Reshaping a nanobody against a Bacillota MGMT family protein

The target, an MGMT family protein from Bacillota or possibly one domain of it: MEPKNPSEPSFAQRVEEALLQVPPGRVVTYGGLALLAGRPRAARAVGMLMARNPYGELLPCHRVVSASGELSSRSFRQEQARRLRAEGVEVVDFHVDLSRYGWDGRSRS

The starting binder, a nanobody (VHH): EVQLVESGGGLVQTGDSLRLSCAASGSVLSTNLVAWFRQAPGKQRELVARVSRSDVIDYADFAKVRFTISRDTAKQTVYLQMSSLRPEDTAVYYCAVSVRGKTYWGQGTQVTVSS

Computed backbone of the complex, before any changes:
């Protein structure tokens, strides 16, 4: 059994780092982000983390949508739609087509 | 409760360099995501650069070559080194930090680049 690295990132830090990897023009679901952060069943915890940052300016929270592609916060969804459209994402009735815009965790680097 | 103070702004000429500083009380800048934003007159505030808790850095396209964000954990200070400044860089520059999901903003420091 290997000891834990004392600088190992927390789940919240892994969610932030995964979110920063989502490229402009792509979206990820709460469940997809939880998977990328190493806890695939933690979609609700991801949702709670995103709700605590109502300004997506510091993190690209606007790129996170529900499993159906719905924009995630009624108080934010108009601004979210505007930011997504500026990145070339088609948003219709606060909905994004995940087959076209979903990001599967592959790095563009 | 979090107070941020930007400094280092001023009037400079095209081609000059300028170093902005952001200071905060406590250990806030060494343990959280920190970013620089700017707002030119009549424009919306836009991201310049950010550094994550794990020191992953991201730049806006206009800043990638000419600007460098860095963090000094000993001084609890975050810097924005700007080089090859242009008149379009004229703006108020703001430091921001995310603490437990809440964003705190400084008052801003003015940068004016004359031709």
């Amino acid at each position: 059994m290997e000891p834990k690295n004392p600088s190992e990132p927390s789940f919240a830090q892994r969610v932030e780092e995964a979110l920063l990897q989502v490229p402009p023009g792509r979206v990820v679901t709460y469940g997809g982000l939880a998977l990328l952060a190493g806890r695939p069943r933690a979609a609700r915890a991801v949702g709670m983390l995103m709700a605590r940052n109502p300004y997506g300016e510091l993190l690209p929270c606007h790129r996170v949508v529900s499993a159906s592609g719905e924009l995630s916060s009624r108080s934010f969804r108009q601004e979210q739609a505007r930011r997504l459209r500026a990145e070339g994402v088609e948003v219709v009735d606060f909905h994004v087509d995940l087959s076209r815009y979903g990001w599967d965790g592959r790095s563009r680097s | 409760e979090v107070q941020l103070v930007e400094s280092g702004g001023g009037l400079v000429q095209t081609g000059d360099s300028l170093r902005l500083s952001c200071a905060a009380s406590g250990s806030v800048l060494s343990t959280n995501l920190v970013a620089w934003f700017r707002q030119a007159p009549g424009k919306q505030r836009e991201l310049v650069a950010r550094v994550s808790r794990s020191d992953v850095i991201d730049y806006a396209d206009f800043a990638k070559v000419r600007f460098t964000i860095s963090r000094d954990t000993a001084k609890q200070t975050v810097y924005l080194q700007m080089s090859s400044l242009r008149p379009e860089d004229t703006a108020v520059y703001y430091c921001a930090v995310s603490v437990r999901g809440k964003t705190y903003w400084g008052q801003g420091t003015q940068v004016t680049v004359s031709s």

The site on the target combined a helical stretch from Ala12 to Gln21, the helical residues Leu49, Met50 and Arg52, and loop residues at Ser7 to Pro9, Asn53 and Glu57 to Pro60. Numbering runs sequentially along each chain and follows no antibody scheme. Nothing was measured at the bench: every structure and outcome here was computed. Each variant was built on the best design so far, the reference, and compared with it.

The first variant changed the binder's arginine 50 to lysine in CDR2 and serine 98 to histidine in CDR3. The starting nanobody could not be placed reliably on the target, so neither old residue had known contacts. Predicted affinity decreased. The variant had no dependable placement either, leaving no structural explanation.

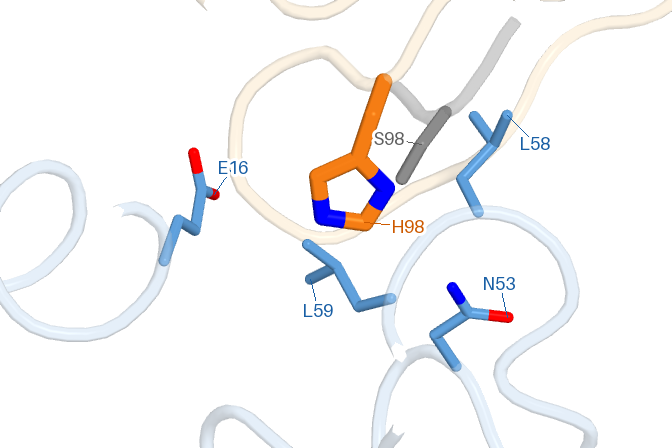
Serine 98 to histidine near target Glu16, Asn53, Leu58 and Leu59, with the old side chain gray, the new one orange and target residues blue. The close-ups each come from a single predicted structure, whose polar contacts are dashed; the text counts only contacts that most of the models share.

Next came arginine 50 to leucine and serine 54 to lysine, both CDR2 positions with no assignable partners yet. The modelled interface deteriorated. The binding mode remained unresolved, and the two swaps could not be separated.

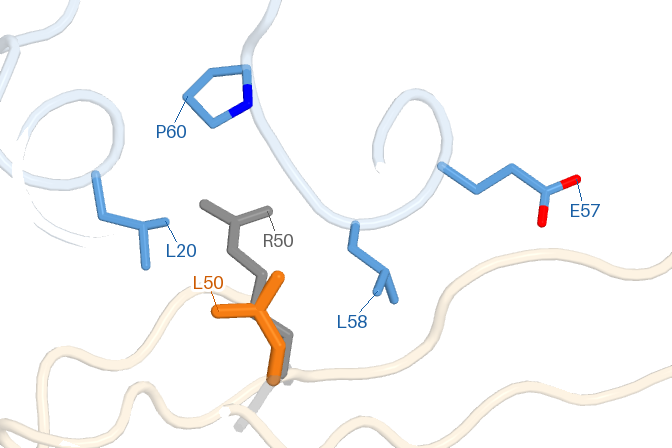
Arginine 50 to leucine, with target Leu20, Glu57, Leu58 and Pro60.

Serine 98 to glutamine was then tried alone, again without known contacts for the serine. It was predicted to diminish binding. With the complex still undefined, that was only weak evidence for keeping this side chain small.

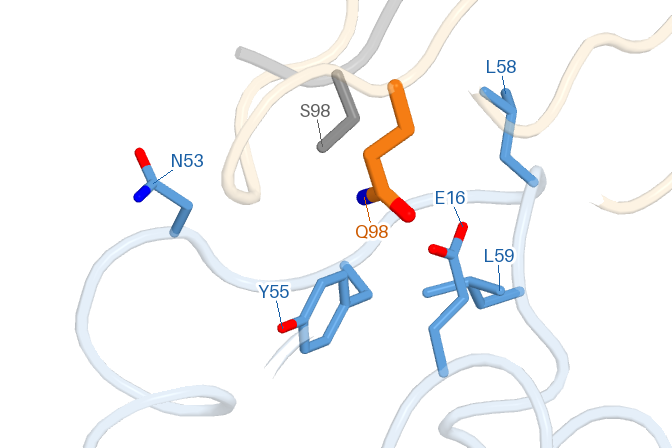
Serine 98 to glutamine, with target Glu16, Asn53, Leu58 and Leu59.

The following variant changed aspartate 55 to glycine and valine 56 to isoleucine, neighbours in CDR2 whose contacts were likewise unknown. Predicted affinity increased, and this became the reference. The nanobody now sat in a defined position, with Ile56 against the target's Leu20 and Gln21 and Gly55 making no consistent contact. The longer side chain may have reached Leu20 better, while glycine may have eased the CDR2 turn or removed an unwelcome charge near the target's Glu17. Neither swap could claim the gain alone.

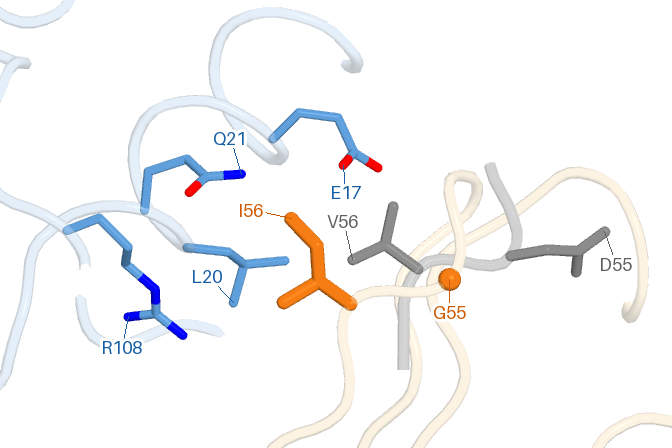
Valine 56 to isoleucine and aspartate 55 to glycine, with target Glu17, Leu20, Gln21 and Arg108.

Serine 54 to aspartate was paired with isoleucine 56 to threonine. Ser54 had hydrogen bonded to the target's Glu17 through both backbone and side chain, and Ile56 had rested on Leu20 and Gln21. The modelled interface deteriorated sharply, and the defined placement was lost. Aspartate probably set a negative charge against Glu17 where a donor had been, and threonine offered Leu20 less nonpolar surface.

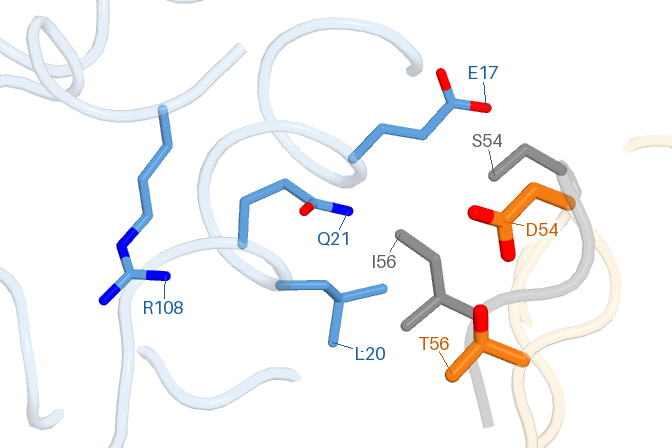
Isoleucine 56 to threonine and serine 54 to aspartate, with target Glu17, Leu20, Gln21 and Arg108.

Isoleucine 56 to leucine altered only the branching of the side chain lying on the target's Leu20 and Gln21. Predicted affinity was essentially unchanged, and the reference kept isoleucine. Leucine still met Leu20 but traded Gln21 for Arg108, suggesting that an aliphatic group of this size could serve in either shape.

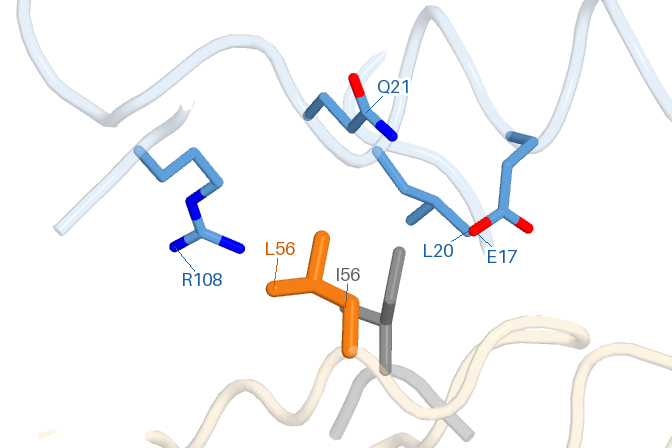
Isoleucine 56 to leucine, with target Glu17, Leu20, Gln21 and Arg108.

Another variant combined leucine 33 to isoleucine in CDR1 with isoleucine 56 to valine. Leu33 had nestled among the target's Leu20, Leu58 and Leu59, while Ile56 covered Leu20 and Gln21. The pair was predicted to diminish binding. Ile33 lay against Glu16 and Leu59, and Val56 merely grazed Glu17. Both positions had let go of Leu20, so thinner hydrophobic packing was the likely cost.

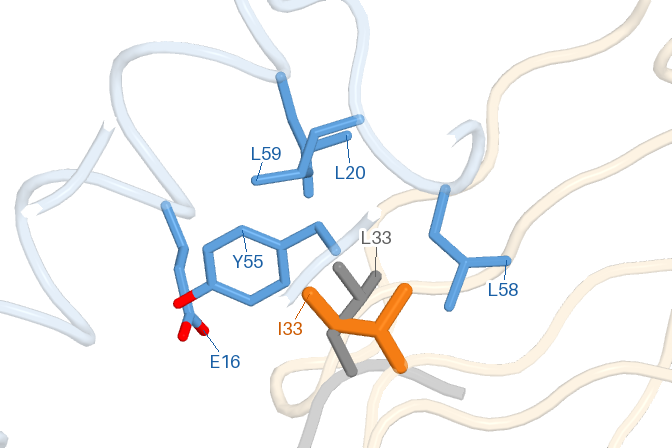
Leucine 33 to isoleucine, with target Glu16, Leu20, Leu58 and Leu59.

Serine 54 to arginine and isoleucine 56 to tyrosine then replaced the donor to the target's Glu17 and the aliphatic contact with Leu20 and Gln21. Predicted affinity decreased steeply, and no reliable complex emerged. Arginine might seem a natural partner for glutamate, but one or both of these bulky residues may have been too large for the close approach of CDR2 to the helix.

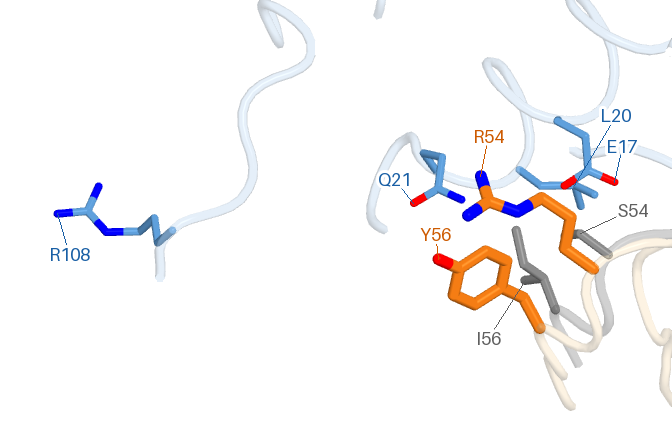
Serine 54 to arginine and isoleucine 56 to tyrosine, with target Glu17, Leu20, Gln21 and Arg108.

Arginine 50 to glycine was made on its own. In the reference, this arginine lay along the target's Leu20 and hydrogen bonded to the backbone of Leu58. The modelled interface deteriorated severely, with the nanobody no longer settling anywhere convincingly. Arginine had apparently bridged helix and loop, offering a nonpolar stalk to one and a polar tip to the other. That would also fit the earlier variants carrying lysine or leucine here, though both included a second swap.

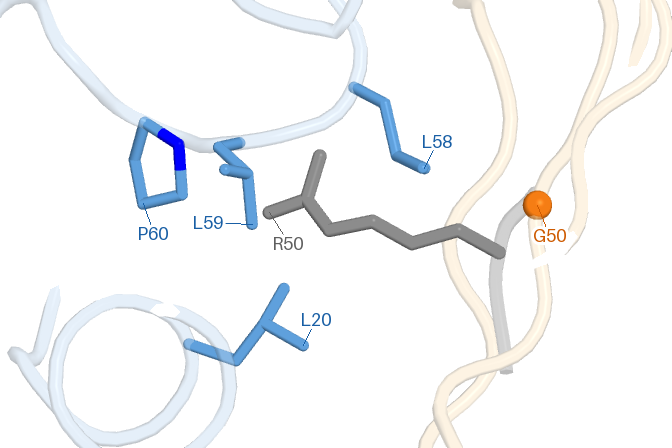
Arginine 50 to glycine, with target Leu20, Leu58, Leu59 and Pro60.

Leucine 33 to methionine came together with serine 52 to alanine in CDR2. Leu33 had contacted the target's Leu20, Leu58 and Leu59, and Ser52 had hydrogen bonded to Glu17. Predicted affinity decreased greatly, and the placement again became uncertain. Alanine has no hydroxyl to give Glu17, and the more flexible methionine may have fitted the leucine cluster less snugly.

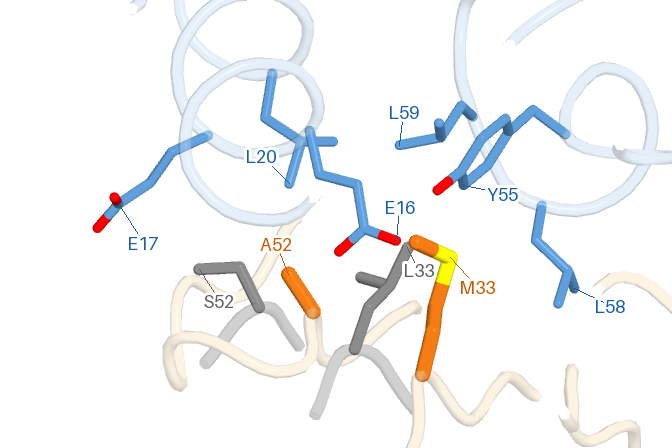
Leucine 33 to methionine and serine 52 to alanine, with target Glu17, Leu20, Leu58 and Leu59.

Serine 52 to alanine returned, now with arginine 100 to lysine in CDR3. The serine had bonded to the target's Glu17, and the backbone of Arg100 to the target's Arg52. This combination was predicted to diminish binding. Ala52 only brushed Glu17 and Leu20, Lys100 scarcely reached Ala12, and a salt bridge from the binder's Asp58 to the target's Arg108 disappeared. Both variants lacking the Ser52 hydroxyl had now fallen behind, which suggested, without isolating it, that its bond mattered.

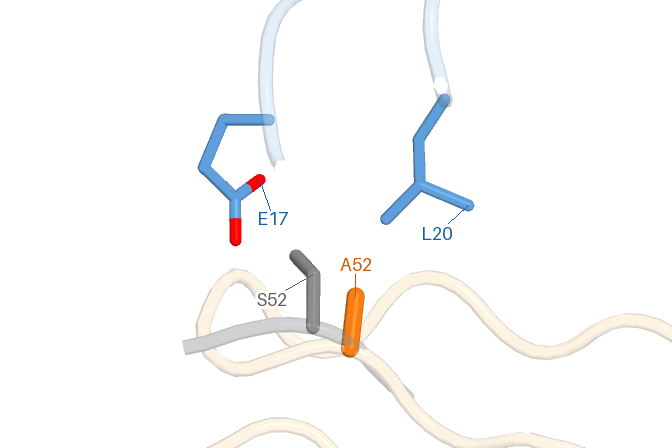
Serine 52 to alanine, with target Glu17 and Leu20.

The next variant changed threonine 31 to glutamine in CDR1 and arginine 100 to glycine. Both old residues had hydrogen bonded through their backbones, Thr31 to the target's Gln13 and Arg100 to the target's Arg52. The modelled interface improved, and both swaps entered the reference. Gln31 kept the bond to Gln13, Gly100 had no persistent partner, and the binder's Asp58 again lost its salt bridge to Arg108. These contacts did not explain the gain. Glycine may have freed CDR3 or removed a positive charge near the target's Arg52, or glutamine's longer reach may have helped.

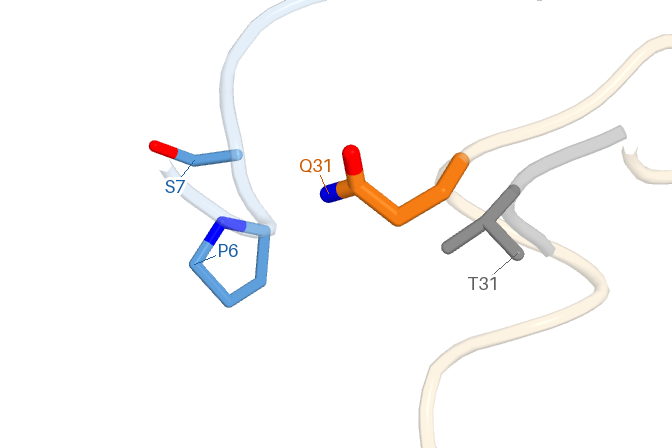
Threonine 31 to glutamine, with target Pro6 and Ser7.

Glutamine 31 to serine was then combined with leucine 33 to isoleucine. In the new reference, Gln31 held the target's Gln13 through its backbone, and Leu33 sat on Leu58 and Leu59. Predicted affinity decreased markedly. Ser31 made no lasting contact, while Ile33 touched Glu16, Leu20 and Leu59 but left Leu58, which the binder's Arg50 now leaned on. The binder's Asn32 also lost a hydrogen bond to Gln13, and Ser54 its backbone bond to Glu17. A change in CDR1 seemed to have loosened the polar contacts along the helix.

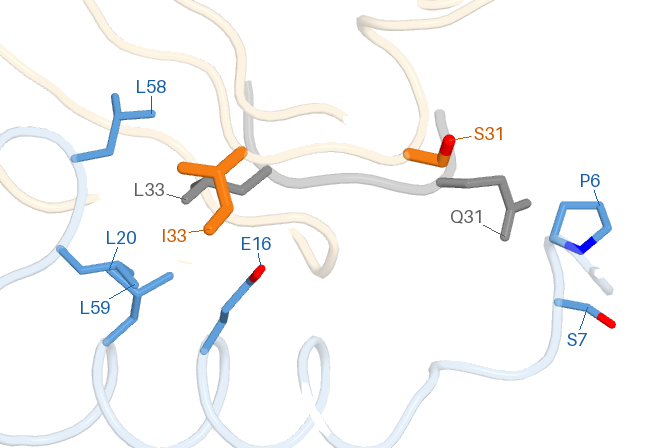
Leucine 33 to isoleucine and glutamine 31 to serine, with target Ser7, Glu16, Leu20, Leu58 and Leu59.

Glycine 101 to methionine was a single swap in CDR3, where the glycine had only skimmed the target's Ala12 and Asn53. It was predicted to boost binding substantially and became the reference. Met101 packed against Glu16, Leu49, Met50 and Leu59, and its backbone hydrogen bonded to Glu16. Elsewhere, the binder's Ala35 and Ala96 closed on Leu58 and its Arg53 on Gln13, although Phe37 left Glu57. The long, flexible side chain appeared to fill a largely hydrophobic recess that glycine had left empty.

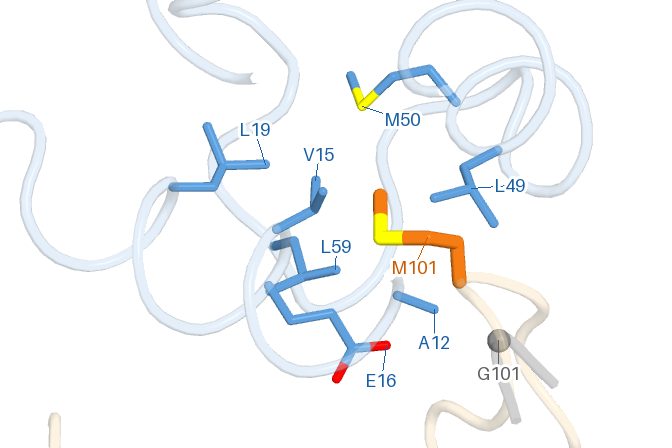
Glycine 101 to methionine, with target Ala12, Glu16, Leu49, Met50 and Leu59.

Methionine 101 to arginine was tried with threonine 103 to glutamate. Met101 had occupied the recess formed by the target's Glu16, Leu49, Met50 and Leu59, and Thr103 had lain on Glu57 and Leu58. The modelled interface deteriorated, so neither was kept. Arg101 hydrogen bonded to the backbones of the target's Leu49, Met50 and Asn53, with its packing shifted to Arg52, Asn53 and Leu59. Glu103 bonded to the backbones of Glu57 and Leu58, but its charge sat close to that of Glu57. The binder's Arg50 also neared the target's Arg63, and Gln31, Ser98 and Gly100 lost hydrogen bonds. The new polar contacts probably could not pay for the repulsion and the lost hydrophobic fit.

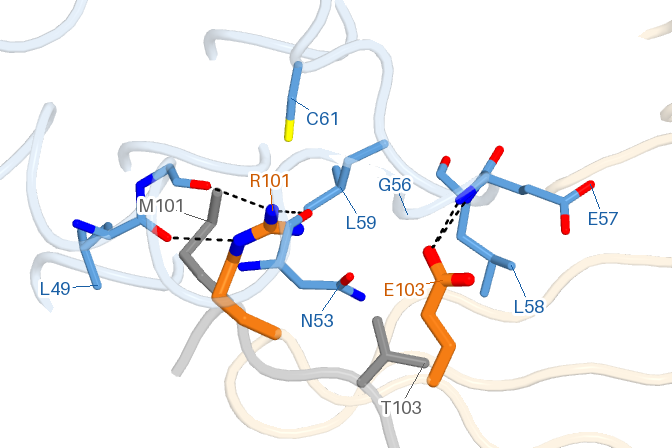
Methionine 101 to arginine and threonine 103 to glutamate, with target Leu49, Met50, Asn53, Glu57, Leu58 and Leu59.

Isoleucine 56 to valine was paired with tyrosine 104 to lysine in CDR3. By this point Ile56 only lightly touched the target's Glu17 and Gln21, and Tyr104 was at the edge of the target's Arg52. Predicted affinity decreased. Neither replacement kept a regular contact, and the binder's Ala35 came off Leu58 and Thr103 off Glu57, though Phe37 regained Glu57. These peripheral residues may have helped seat their loops, and lysine may have been unwelcome near Arg52, but the contacts gave no firm answer.

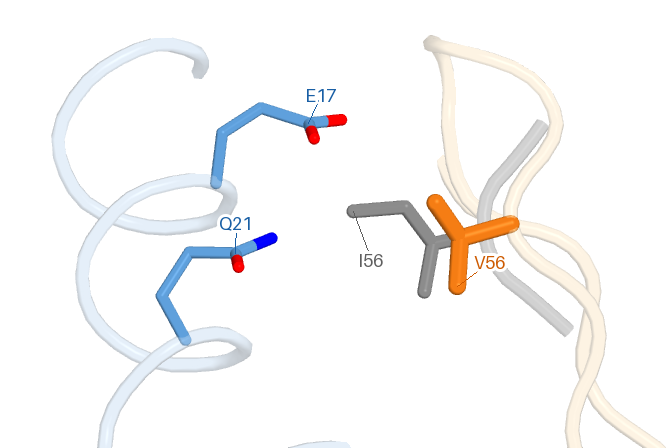
Isoleucine 56 to valine, with target Glu17 and Gln21.

The best design overall was the reference that gained Met101, with a well-defined modelled interface and a predicted affinity far above the start. It carried threonine 31 to glutamine, aspartate 55 to glycine, valine 56 to isoleucine, arginine 100 to glycine and glycine 101 to methionine.

Its sequence: EVQLVESGGGLVQTGDSLRLSCAASGSVLSQNLVAWFRQAPGKQRELVARVSRSGIIDYADFAKVRFTISRDTAKQTVYLQMSSLRPEDTAVYYCAVSVGMKTYWGQGTQVTVSS

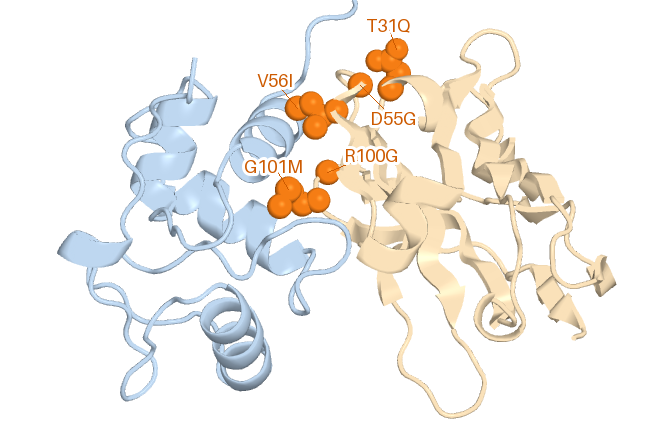
The whole final complex, with the target pale blue, the binder pale orange and the side chains that differ from the start as orange spheres.

The predictions favored a binder that covered the target's hydrophobic patch and supplied hydrogen bond donors around it. Methionine at binder position 101 filled the space by Leu49, Met50 and Leu59, while leucine at 33 and arginine at 50 joined Leu20 to the loop bearing Leu58. The binder's Ala35, Phe37, Ala96, Thr103 and Trp105 surrounded Leu58. Small hydroxyl side chains suited the acidic helix, with Ser52 and Ser54 bonding to Glu17 and Ser98 to Glu16, and the binder's Gln31 and Arg53 held Ser7 and Gln13. Position 56 did best with isoleucine or leucine, and the glycines at 55 and 100 each arrived as part of a favorable pair.

The clearest thing to avoid was stripping the side chain from position 50 or leaving 101 as glycine. With less certainty, since they came from paired swaps or undefined complexes, the predictions also disfavored acids facing Glu17 or Glu57, arginine at 101, bulk at 54 or 98, loss of the hydroxyl at 52, and isoleucine or methionine in place of Leu33.